Side-chain preferences of a nanobody against a Campylobacter coli WG repeat-containing protein

The site on this WG repeat-containing protein from Campylobacter coli intermixes aromatic rings with acidic and basic side chains. A binder must cover the rings without stripping water from neighbouring charges and leaving them unpaired. All structures and binding effects described here were computed, and none was measured.

Target sequence: MARVELDGKIGFIDKSGEFAIKPEFDYVWDFREGLARVELDGKIGFIDKSGKIIAKPEFDDISYFSEGLAKVWLNGKIGFIDKSGKIIAKPEFDKV

Starting nanobody (VHH): QVQLVETGGGLVQPGGSLRLSCTASGYTFARYHMNWVRQAPGKGLEWLSGIFGYSGSTYYVDSVKGRFTISRDNAKNTLYLQMNSLQPDDTAVYFCARRAKFGGMRLEFDYWGQGTQVTVSS

The predicted pose of the binder on its target:
């Protein structure tokens, strides 16, 4: 999967040259632990190496997964998502 | 008004270490991705490292990986860069820079510190 840029947005193409991810992100970080942070309109999400959106870019920040959960931050509050992107706890806790 | 102030630069011999600090004020520090950028004499700006506000996830340019460590203390509104195994080509002015929140191309920074000089010379 190769990174491409079109009209100031970042996406990814597969080996056939077709979009695995359409160029929709403002920024895409390097892959770490099989995930890359993506940014759209100042919000952070995650994609995997196959181009699947693990977390839509709707959070201020996201941690890597530990024991099947990732922390998500929104407006200074902490919540949790699972590996499918399901919100397990809404971002409402001050600390965890 | 956003302010970023770097300290900790200086003269060091090759193989030496320095720790840079950047004190931030005028904004909610934890909400912003913070970065170190340098400018060697006669050269353009080179992004070195960044760190996410809440998660603390870190990123590095390959040339400094394993030698430089970015960190932050959100309670003190302070960004750090530990620089080890310094070489003459690390000589530069080092800037603390805040990543812009608005959309745009990679490595857009909206506020910068004044910079701190690092000189590596035998």
């Amino acid at each position: 999967m190769a990174r491409v840029e079109l009209d100031g947005k970042i996406g990814f193409i597969d080996k056939s040259g077709e979009f695995a991810i359409k160029p929709e992100f403002d920024y895409v970080w390097d892959f770490r632990e099989g995930l890359a942070r993506v940014e759209l309109d100042g919000k952070i999400g995650f994609i995997d190496k196959s181009g699947k959106i693990i977390a839509k870019p709707e959070f201020d920040d996201i941690s890597y997964f530990s024991e099947g959960l990732a922390k998500v931050w929104l407006n200074g509050k902490i919540g949790f998502i699972d590996k499918s992107g399901k919100i397990i706890a809404k971002p409402e806790f001050d600390k965890v | 008004q956003v302010q970023l102030v770097e300290t900790g630069g200086g003269l060091v011999q090759p193989g030496g270490s320095l720790r840079l600090s950047c004190t931030a004020s005028g904004y909610t520090f934890a909400r912003y991705h913070m970065n170190w950028v340098r400018q060697a004499p006669g050269k353009g700006l080179e992004w070195l490292s960044g760190i996410f506000g809440y998660s603390g996830s870190t990123y590095y340019v390959d040339s400094v990986k394993g030698r430089f460590t970015i960190s932050r203390d959100n309670a003190k509104n302070t960004l750090y860069l530990q620089m080890n195994s310094l070489q003459p080509d690390d000589t530069a002015v080092y800037f603390c820079a805040r990543r812009a929140k608005f959309g745009g191309m990679r490595l857009e920074f909206d506020y910068w510190g004044q910079g701190t000089q690092v000189t590596v010379s035998s």

Residues are numbered sequentially along each chain, not by an antibody scheme. In the starting model, the binder's CDR2 loop lay against target Trp29, Arg37 and Asp61, CDR1 also touched Trp29, and CDR3 reached target Glu5 and Glu39. Each mutant was made from and compared with the working design, the best sequence up to that point.

R106F replaced a CDR3 arginine that sat near the like charge of target Arg3. The mutant ranked worse and could not be placed reliably on the target. Removing an apparent repulsion was not enough, and the contacts did not explain the loss.

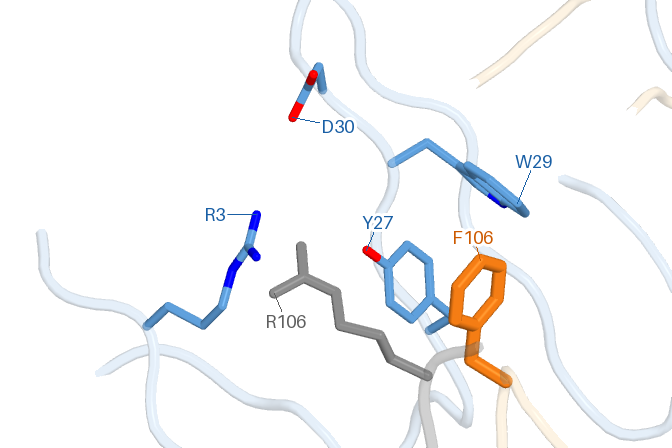
R106F near target Arg3, Tyr27 and Trp29, with the old side chain in gray, the new one in orange and target residues in blue. The close-ups each come from a single predicted structure, whose polar contacts are dashed; the text follows the consensus of the predictions, so the two can differ.

S57R changed a CDR2 serine that hydrogen-bonded to target Arg37, while R106G removed the side chain near target Arg3. Together they were predicted to be strongly deleterious, and no dependable binding geometry emerged. Repulsion between the new arginine and target Arg37 was plausible, but the two mutations were not separated.

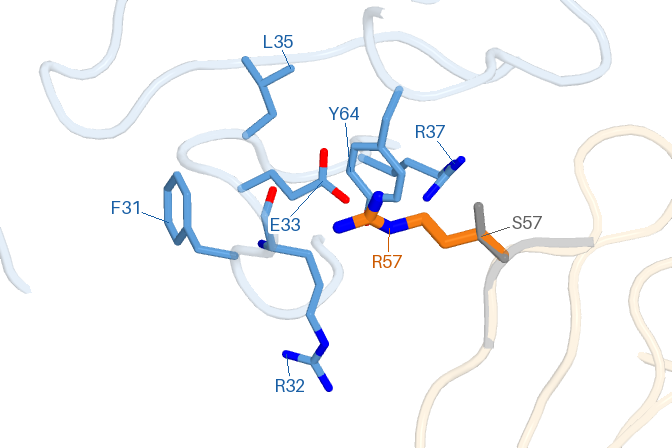
S57R, laid onto the earlier design's pose, with target Arg32, Arg37 and Tyr64.

S55L was paired with R99K. In CDR2, Ser55 had hydrogen-bonded to target Arg37 and Asp61 and touched Trp73; in CDR3, Arg99 had formed a salt bridge with target Glu39. This mutant ranked far worse, and its placement was uncertain. Leucine cannot make side-chain hydrogen bonds and lysine has less reach than arginine, so either could have been responsible.

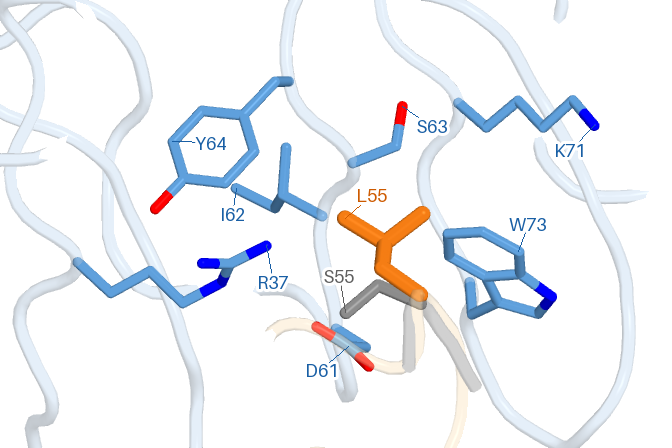
S55L, superimposed on the earlier design's pose, with target Arg37, Asp61 and Trp73.

S57Y replaced the serine bonded to target Arg37, and F102G removed a CDR3 ring with no consistent target contact. The modelled interface improved, and this mutant became the working design. Tyr57 lay against target Trp29, Arg32, Arg37 and Tyr64, while Gly102 grazed target Glu39 and Gly42. Binder Ser55 lost its contacts with target Arg37 and Trp73, and binder Tyr54 left target Asp60. A ring suits both aromatic neighbours and the flat faces of arginines, which may have outweighed these losses, although F102G could also have contributed.

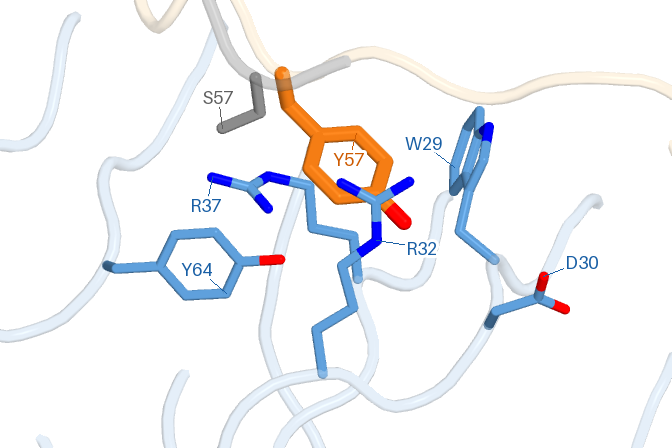
S57Y among target Trp29, Arg32, Arg37 and Tyr64.

R99N altered the arginine that paired with target Glu39 and now also rested on target Trp29. The mutant was predicted to bind far more weakly and gave no trustworthy complex. Short, neutral asparagine probably could replace neither the ion pair nor the contact with the indole ring.

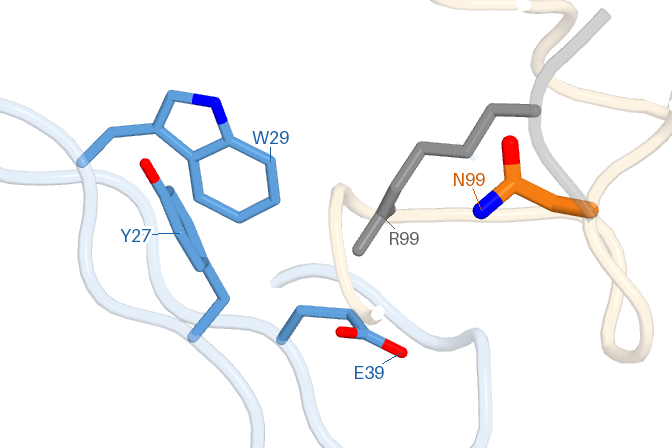
R99N with target Tyr27, Trp29 and Glu39.

F52M exchanged a CDR2 ring seated against target Trp29, Arg37, Ile44 and Asp61. The modelled interface deteriorated. Met52 kept the other partners but missed Ile44, and binder His33 lost contact with target Trp29. A flexible chain apparently filled this space less well than a flat ring.

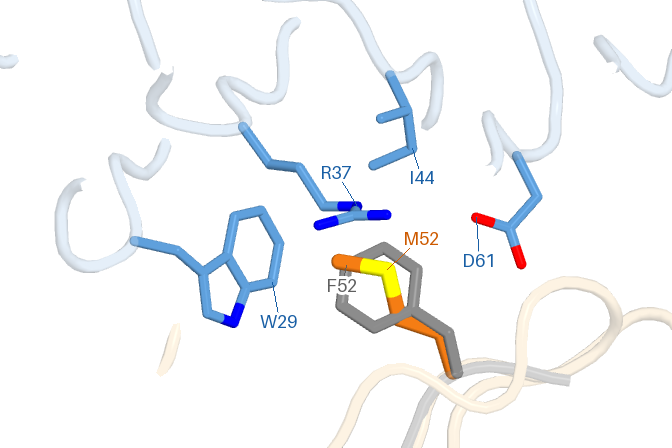
F52M with target Trp29, Arg37, Ile44 and Asp61.

A100K added a charge at a CDR3 position with no persistent target contact. It was predicted to be neutral and was not kept. The lysine likewise found no steady partner, which probably explained the tolerance.

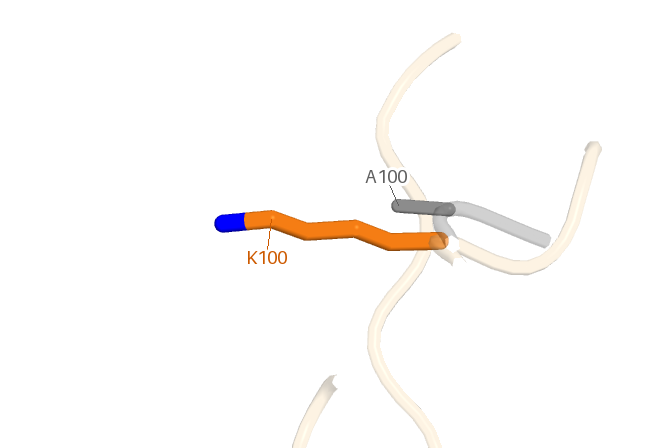
A100K, with no target residue close enough to be drawn.

M105G removed a CDR3 side chain that touched target Glu5 and Ile10, at a residue whose backbone hydrogen-bonded to that of target Asp26. The ranking was essentially unchanged, and Met105 stayed. Gly105 made backbone hydrogen bonds with target Gly8 as well as Asp26, perhaps offsetting the lost packing.

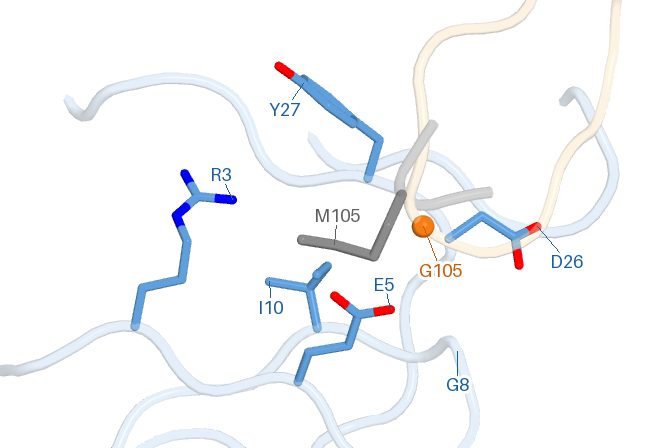
M105G with target Glu5, Gly8, Ile10 and Asp26.

T58W, at a CDR2 residue whose backbone hydrogen-bonded to target Arg32, was combined with R99K, at the arginine contacting target Trp29 and Glu39. The pair ranked far worse, leaving the binding mode unresolved. R99K had now appeared in two strongly disfavored mutants, suggesting that charge alone did not suffice there, but the bulky tryptophan could also have interfered.

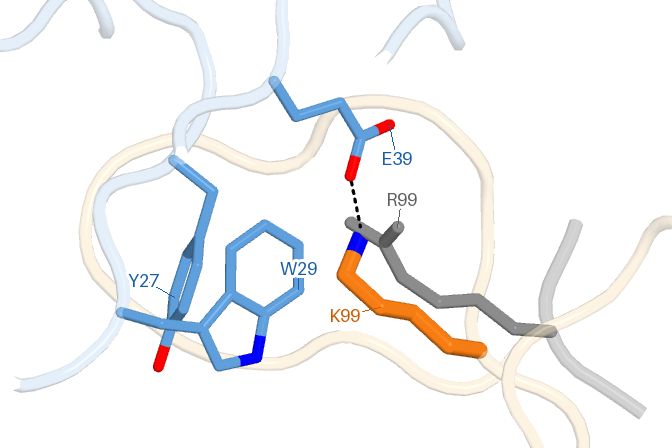
R99K with target Tyr27, Trp29 and Glu39.

F52I put a branched aliphatic residue in place of the ring contacting target Trp29, Arg37, Ile44 and Asp61. It was predicted to be strongly deleterious, and the binder could not be positioned with confidence. As with methionine, hydrophobicity seemed a poor substitute for aromatic shape.

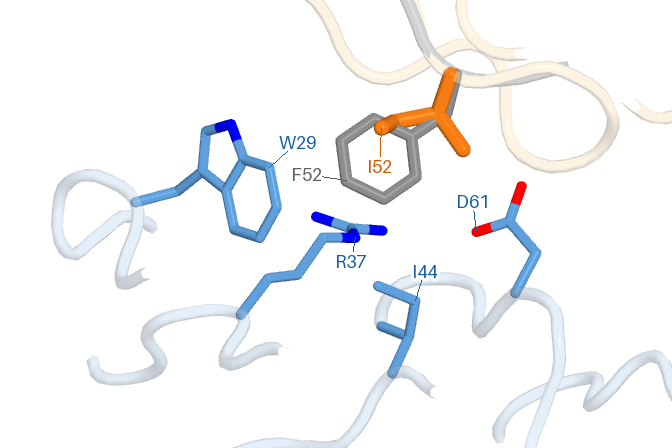
F52I, laid onto the earlier design's pose, with target Trp29, Arg37, Ile44 and Asp61.

F52R and R99K together changed that same ring and the binder's partner for target Glu39. Predicted binding was far weaker, with no reliable geometry to inspect. Arg52 would have brought a positive charge close to target Arg37 and the nonpolar Ile44, although its effect could not be distinguished from that of Lys99.

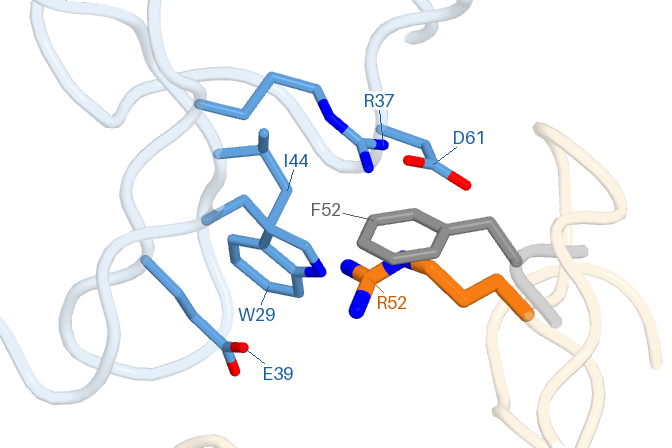
F52R with target Trp29, Arg37, Glu39, Ile44 and Asp61.

Y57F removed only the hydroxyl from the tyrosine lying against target Trp29, Arg32, Arg37 and Tyr64. The mutant ranked worse. Phe57 retained all of these neighbours, so the contacts gave no explanation; the hydroxyl may simply have suited the polar surroundings.

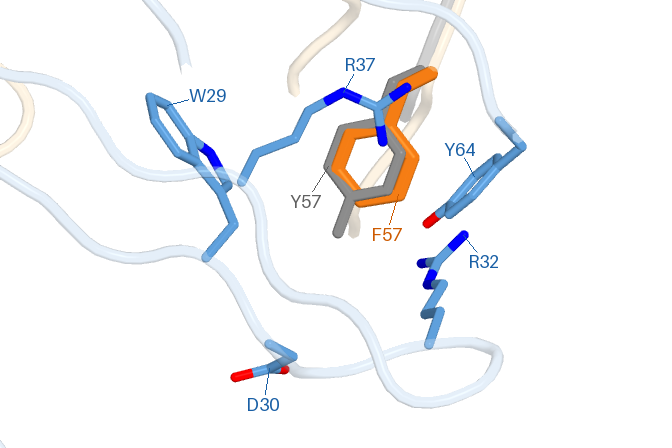
Y57F among target Trp29, Arg32, Arg37 and Tyr64.

G104Y added a ring to a CDR3 glycine that only brushed target Asp26 and Tyr27. The modelled interface deteriorated sharply. Tyr104 made only marginal contact with target Lys9 and Asp26. Binder Arg106 gained a salt bridge to target Glu5 and contact with Tyr27, while binder Met105 lost its contact with Glu5. The loop may have needed glycine's small size or backbone freedom.

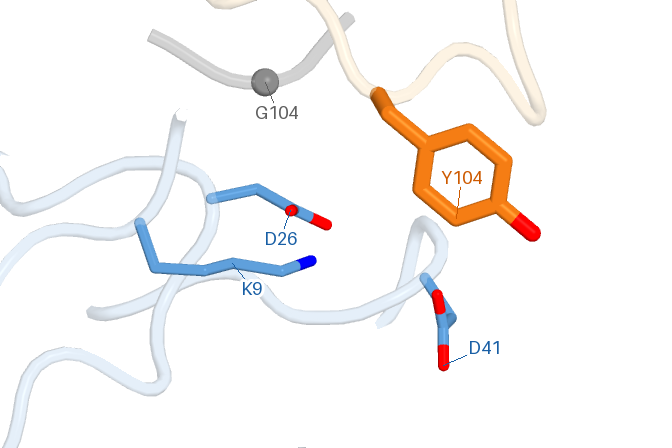
G104Y with target Lys9, Asp26 and Asp41.

H33Q replaced the CDR1 histidine resting against target Trp29. The mutation was predicted to be beneficial and entered the working design. Gln33 scarcely reached Trp29, so added contact did not account for the gain. A flexible amide may have eased crowding around a ring that several other binder residues shared.

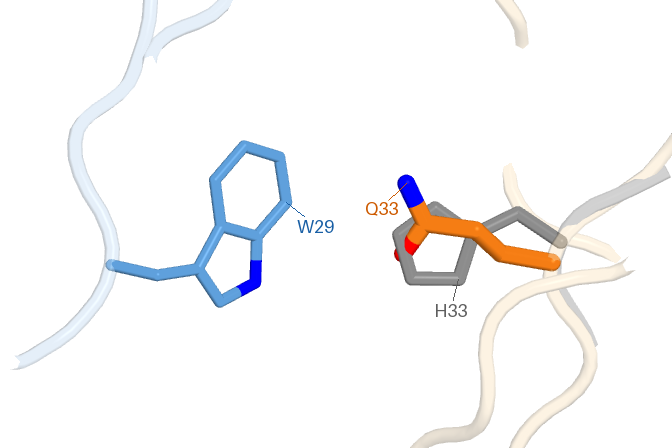
H33Q beside target Trp29.

Y54H altered a CDR2 tyrosine that lay against target Asp61 and Trp73 and hydrogen-bonded to Asp61 through its backbone. The mutant ranked about the same and was not carried forward. His54 preserved those contacts and added a hydrogen bond to Trp73, suggesting that either ring could serve.

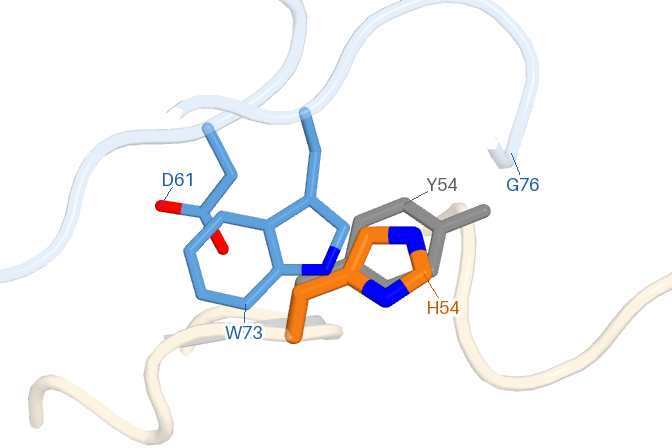
Y54H with target Asp61, Trp73 and Gly76.

M105P replaced the methionine that touched target Glu5 and Ile10 and shared a backbone hydrogen bond with target Asp26. This mutant was predicted to bind more tightly and became the working design. Pro105 lost the hydrogen bond but fitted against target Glu5, Gly8 and Ile10. Since glycine had been neutral, a long side chain seemed unnecessary, and proline may have helped by stiffening the loop while still packing.

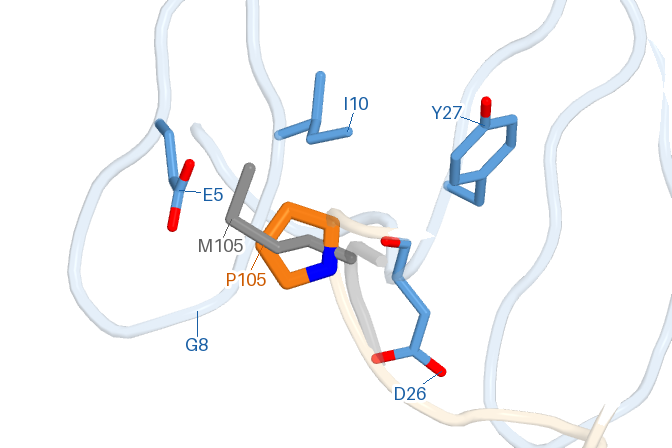
M105P with target Glu5, Gly8, Ile10 and Asp26.

Y57I substituted an aliphatic side chain for the ring among target Trp29, Arg32, Arg37 and Tyr64. It was predicted to be deleterious. Ile57 touched target Arg37, Ser63 and Tyr64 but not Trp29 or Arg32, and binder Arg99 also left Trp29. Binder Gln33 settled against Trp29 and binder Tyr59 against both target arginines, apparently without making up for the span of Tyr57.

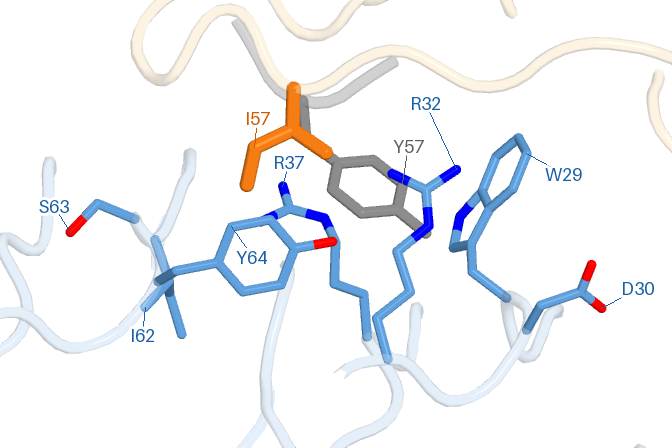
Y57I with target Trp29, Arg32, Arg37, Ser63 and Tyr64.

Y59V shortened a CDR2 residue that leaned on target Trp29. The mutant ranked worse. Val59 still touched Trp29, and binder Trp47 and Leu107 joined it, but binder Tyr57 and Arg99 lost contact with that ring. The larger tyrosine may have supported a more favorable arrangement around it.

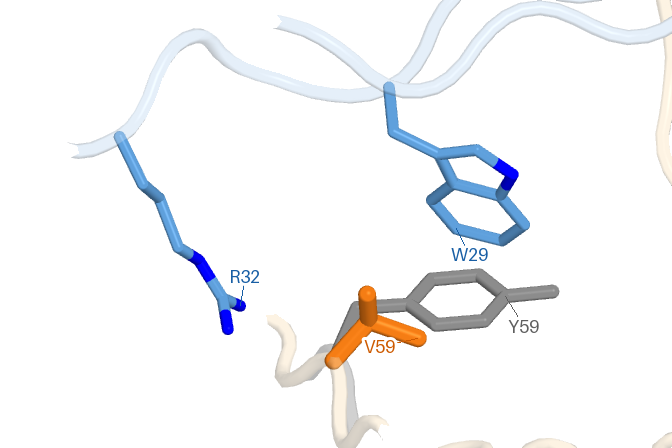
Y59V with target Trp29 and Arg32.

F52M was tested again, now alongside Gln33 and Pro105, with Phe52 still contacting target Trp29, Arg37, Ile44 and Asp61. The modelled interface deteriorated severely. This time Met52 kept Ile44 but lost Trp29, from which binder Tyr57 and Arg99 also parted. Binder Gln33 and Trp47 gained contact with Trp29, and binder Tyr59 hydrogen-bonded to target Arg37. The wider rearrangement suggested that Phe52 helped to position its neighbours.

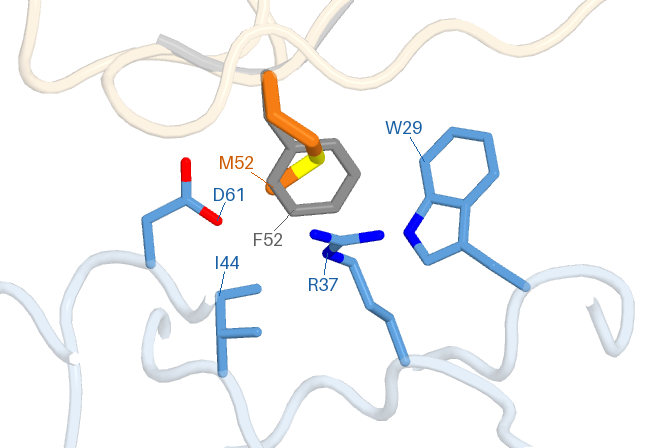
F52M in the later background, with target Trp29, Arg37, Ile44 and Asp61.

The best design overall carried H33Q, S57Y, F102G and M105P. It ranked far better than the start, and its interface was predicted with moderate confidence.

Final sequence: QVQLVETGGGLVQPGGSLRLSCTASGYTFARYQMNWVRQAPGKGLEWLSGIFGYSGYTYYVDSVKGRFTISRDNAKNTLYLQMNSLQPDDTAVYFCARRAKGGGPRLEFDYWGQGTQVTVSS

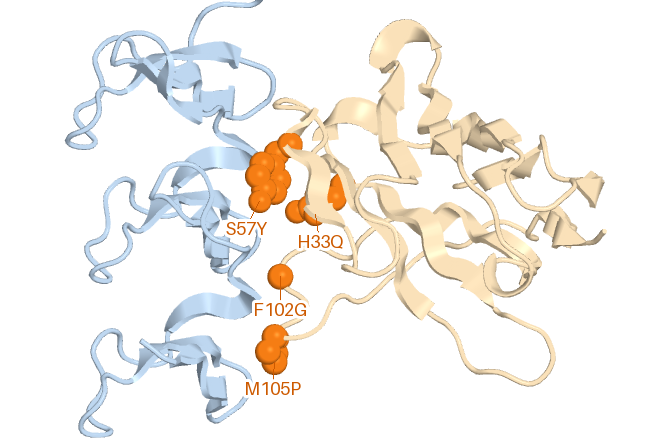
The final complex, with the target in pale blue, the binder in pale orange and side chains that differ from the start as orange spheres.

Taken together, the predictions favored an aromatic CDR2 surface over target Trp29 and Arg37. Phenylalanine was preferred at binder position 52, and tyrosine at 57 and 59. Beside this cluster, binder Arg99 joined contact with target Trp29 to a salt bridge with Glu39. Near target Asp61 and Trp73, position 54 accepted tyrosine or histidine, and binder Ser55 supplied hydrogen bonds to Asp61. Glutamine was favored over histidine at 33, glycine over tyrosine at 104, and proline at 105, facing target Glu5, Gly8 and Ile10. Binder Arg106, initially near a like charge, paired with target Glu5 in the final model.

The predictions argued against aliphatic replacements at 52, 57 and 59, a short neutral residue at 99, and aromatic rings at 104 or 106. Arginine at 52 or 57, leucine at 55, tryptophan at 58, lysine at 99 and glycine at 106 were also disfavored, though only in double mutants. Additional contacts alone were a poor guide, and the favored designs were those that kept the CDR2 rings and Arg99 gathered around target Trp29.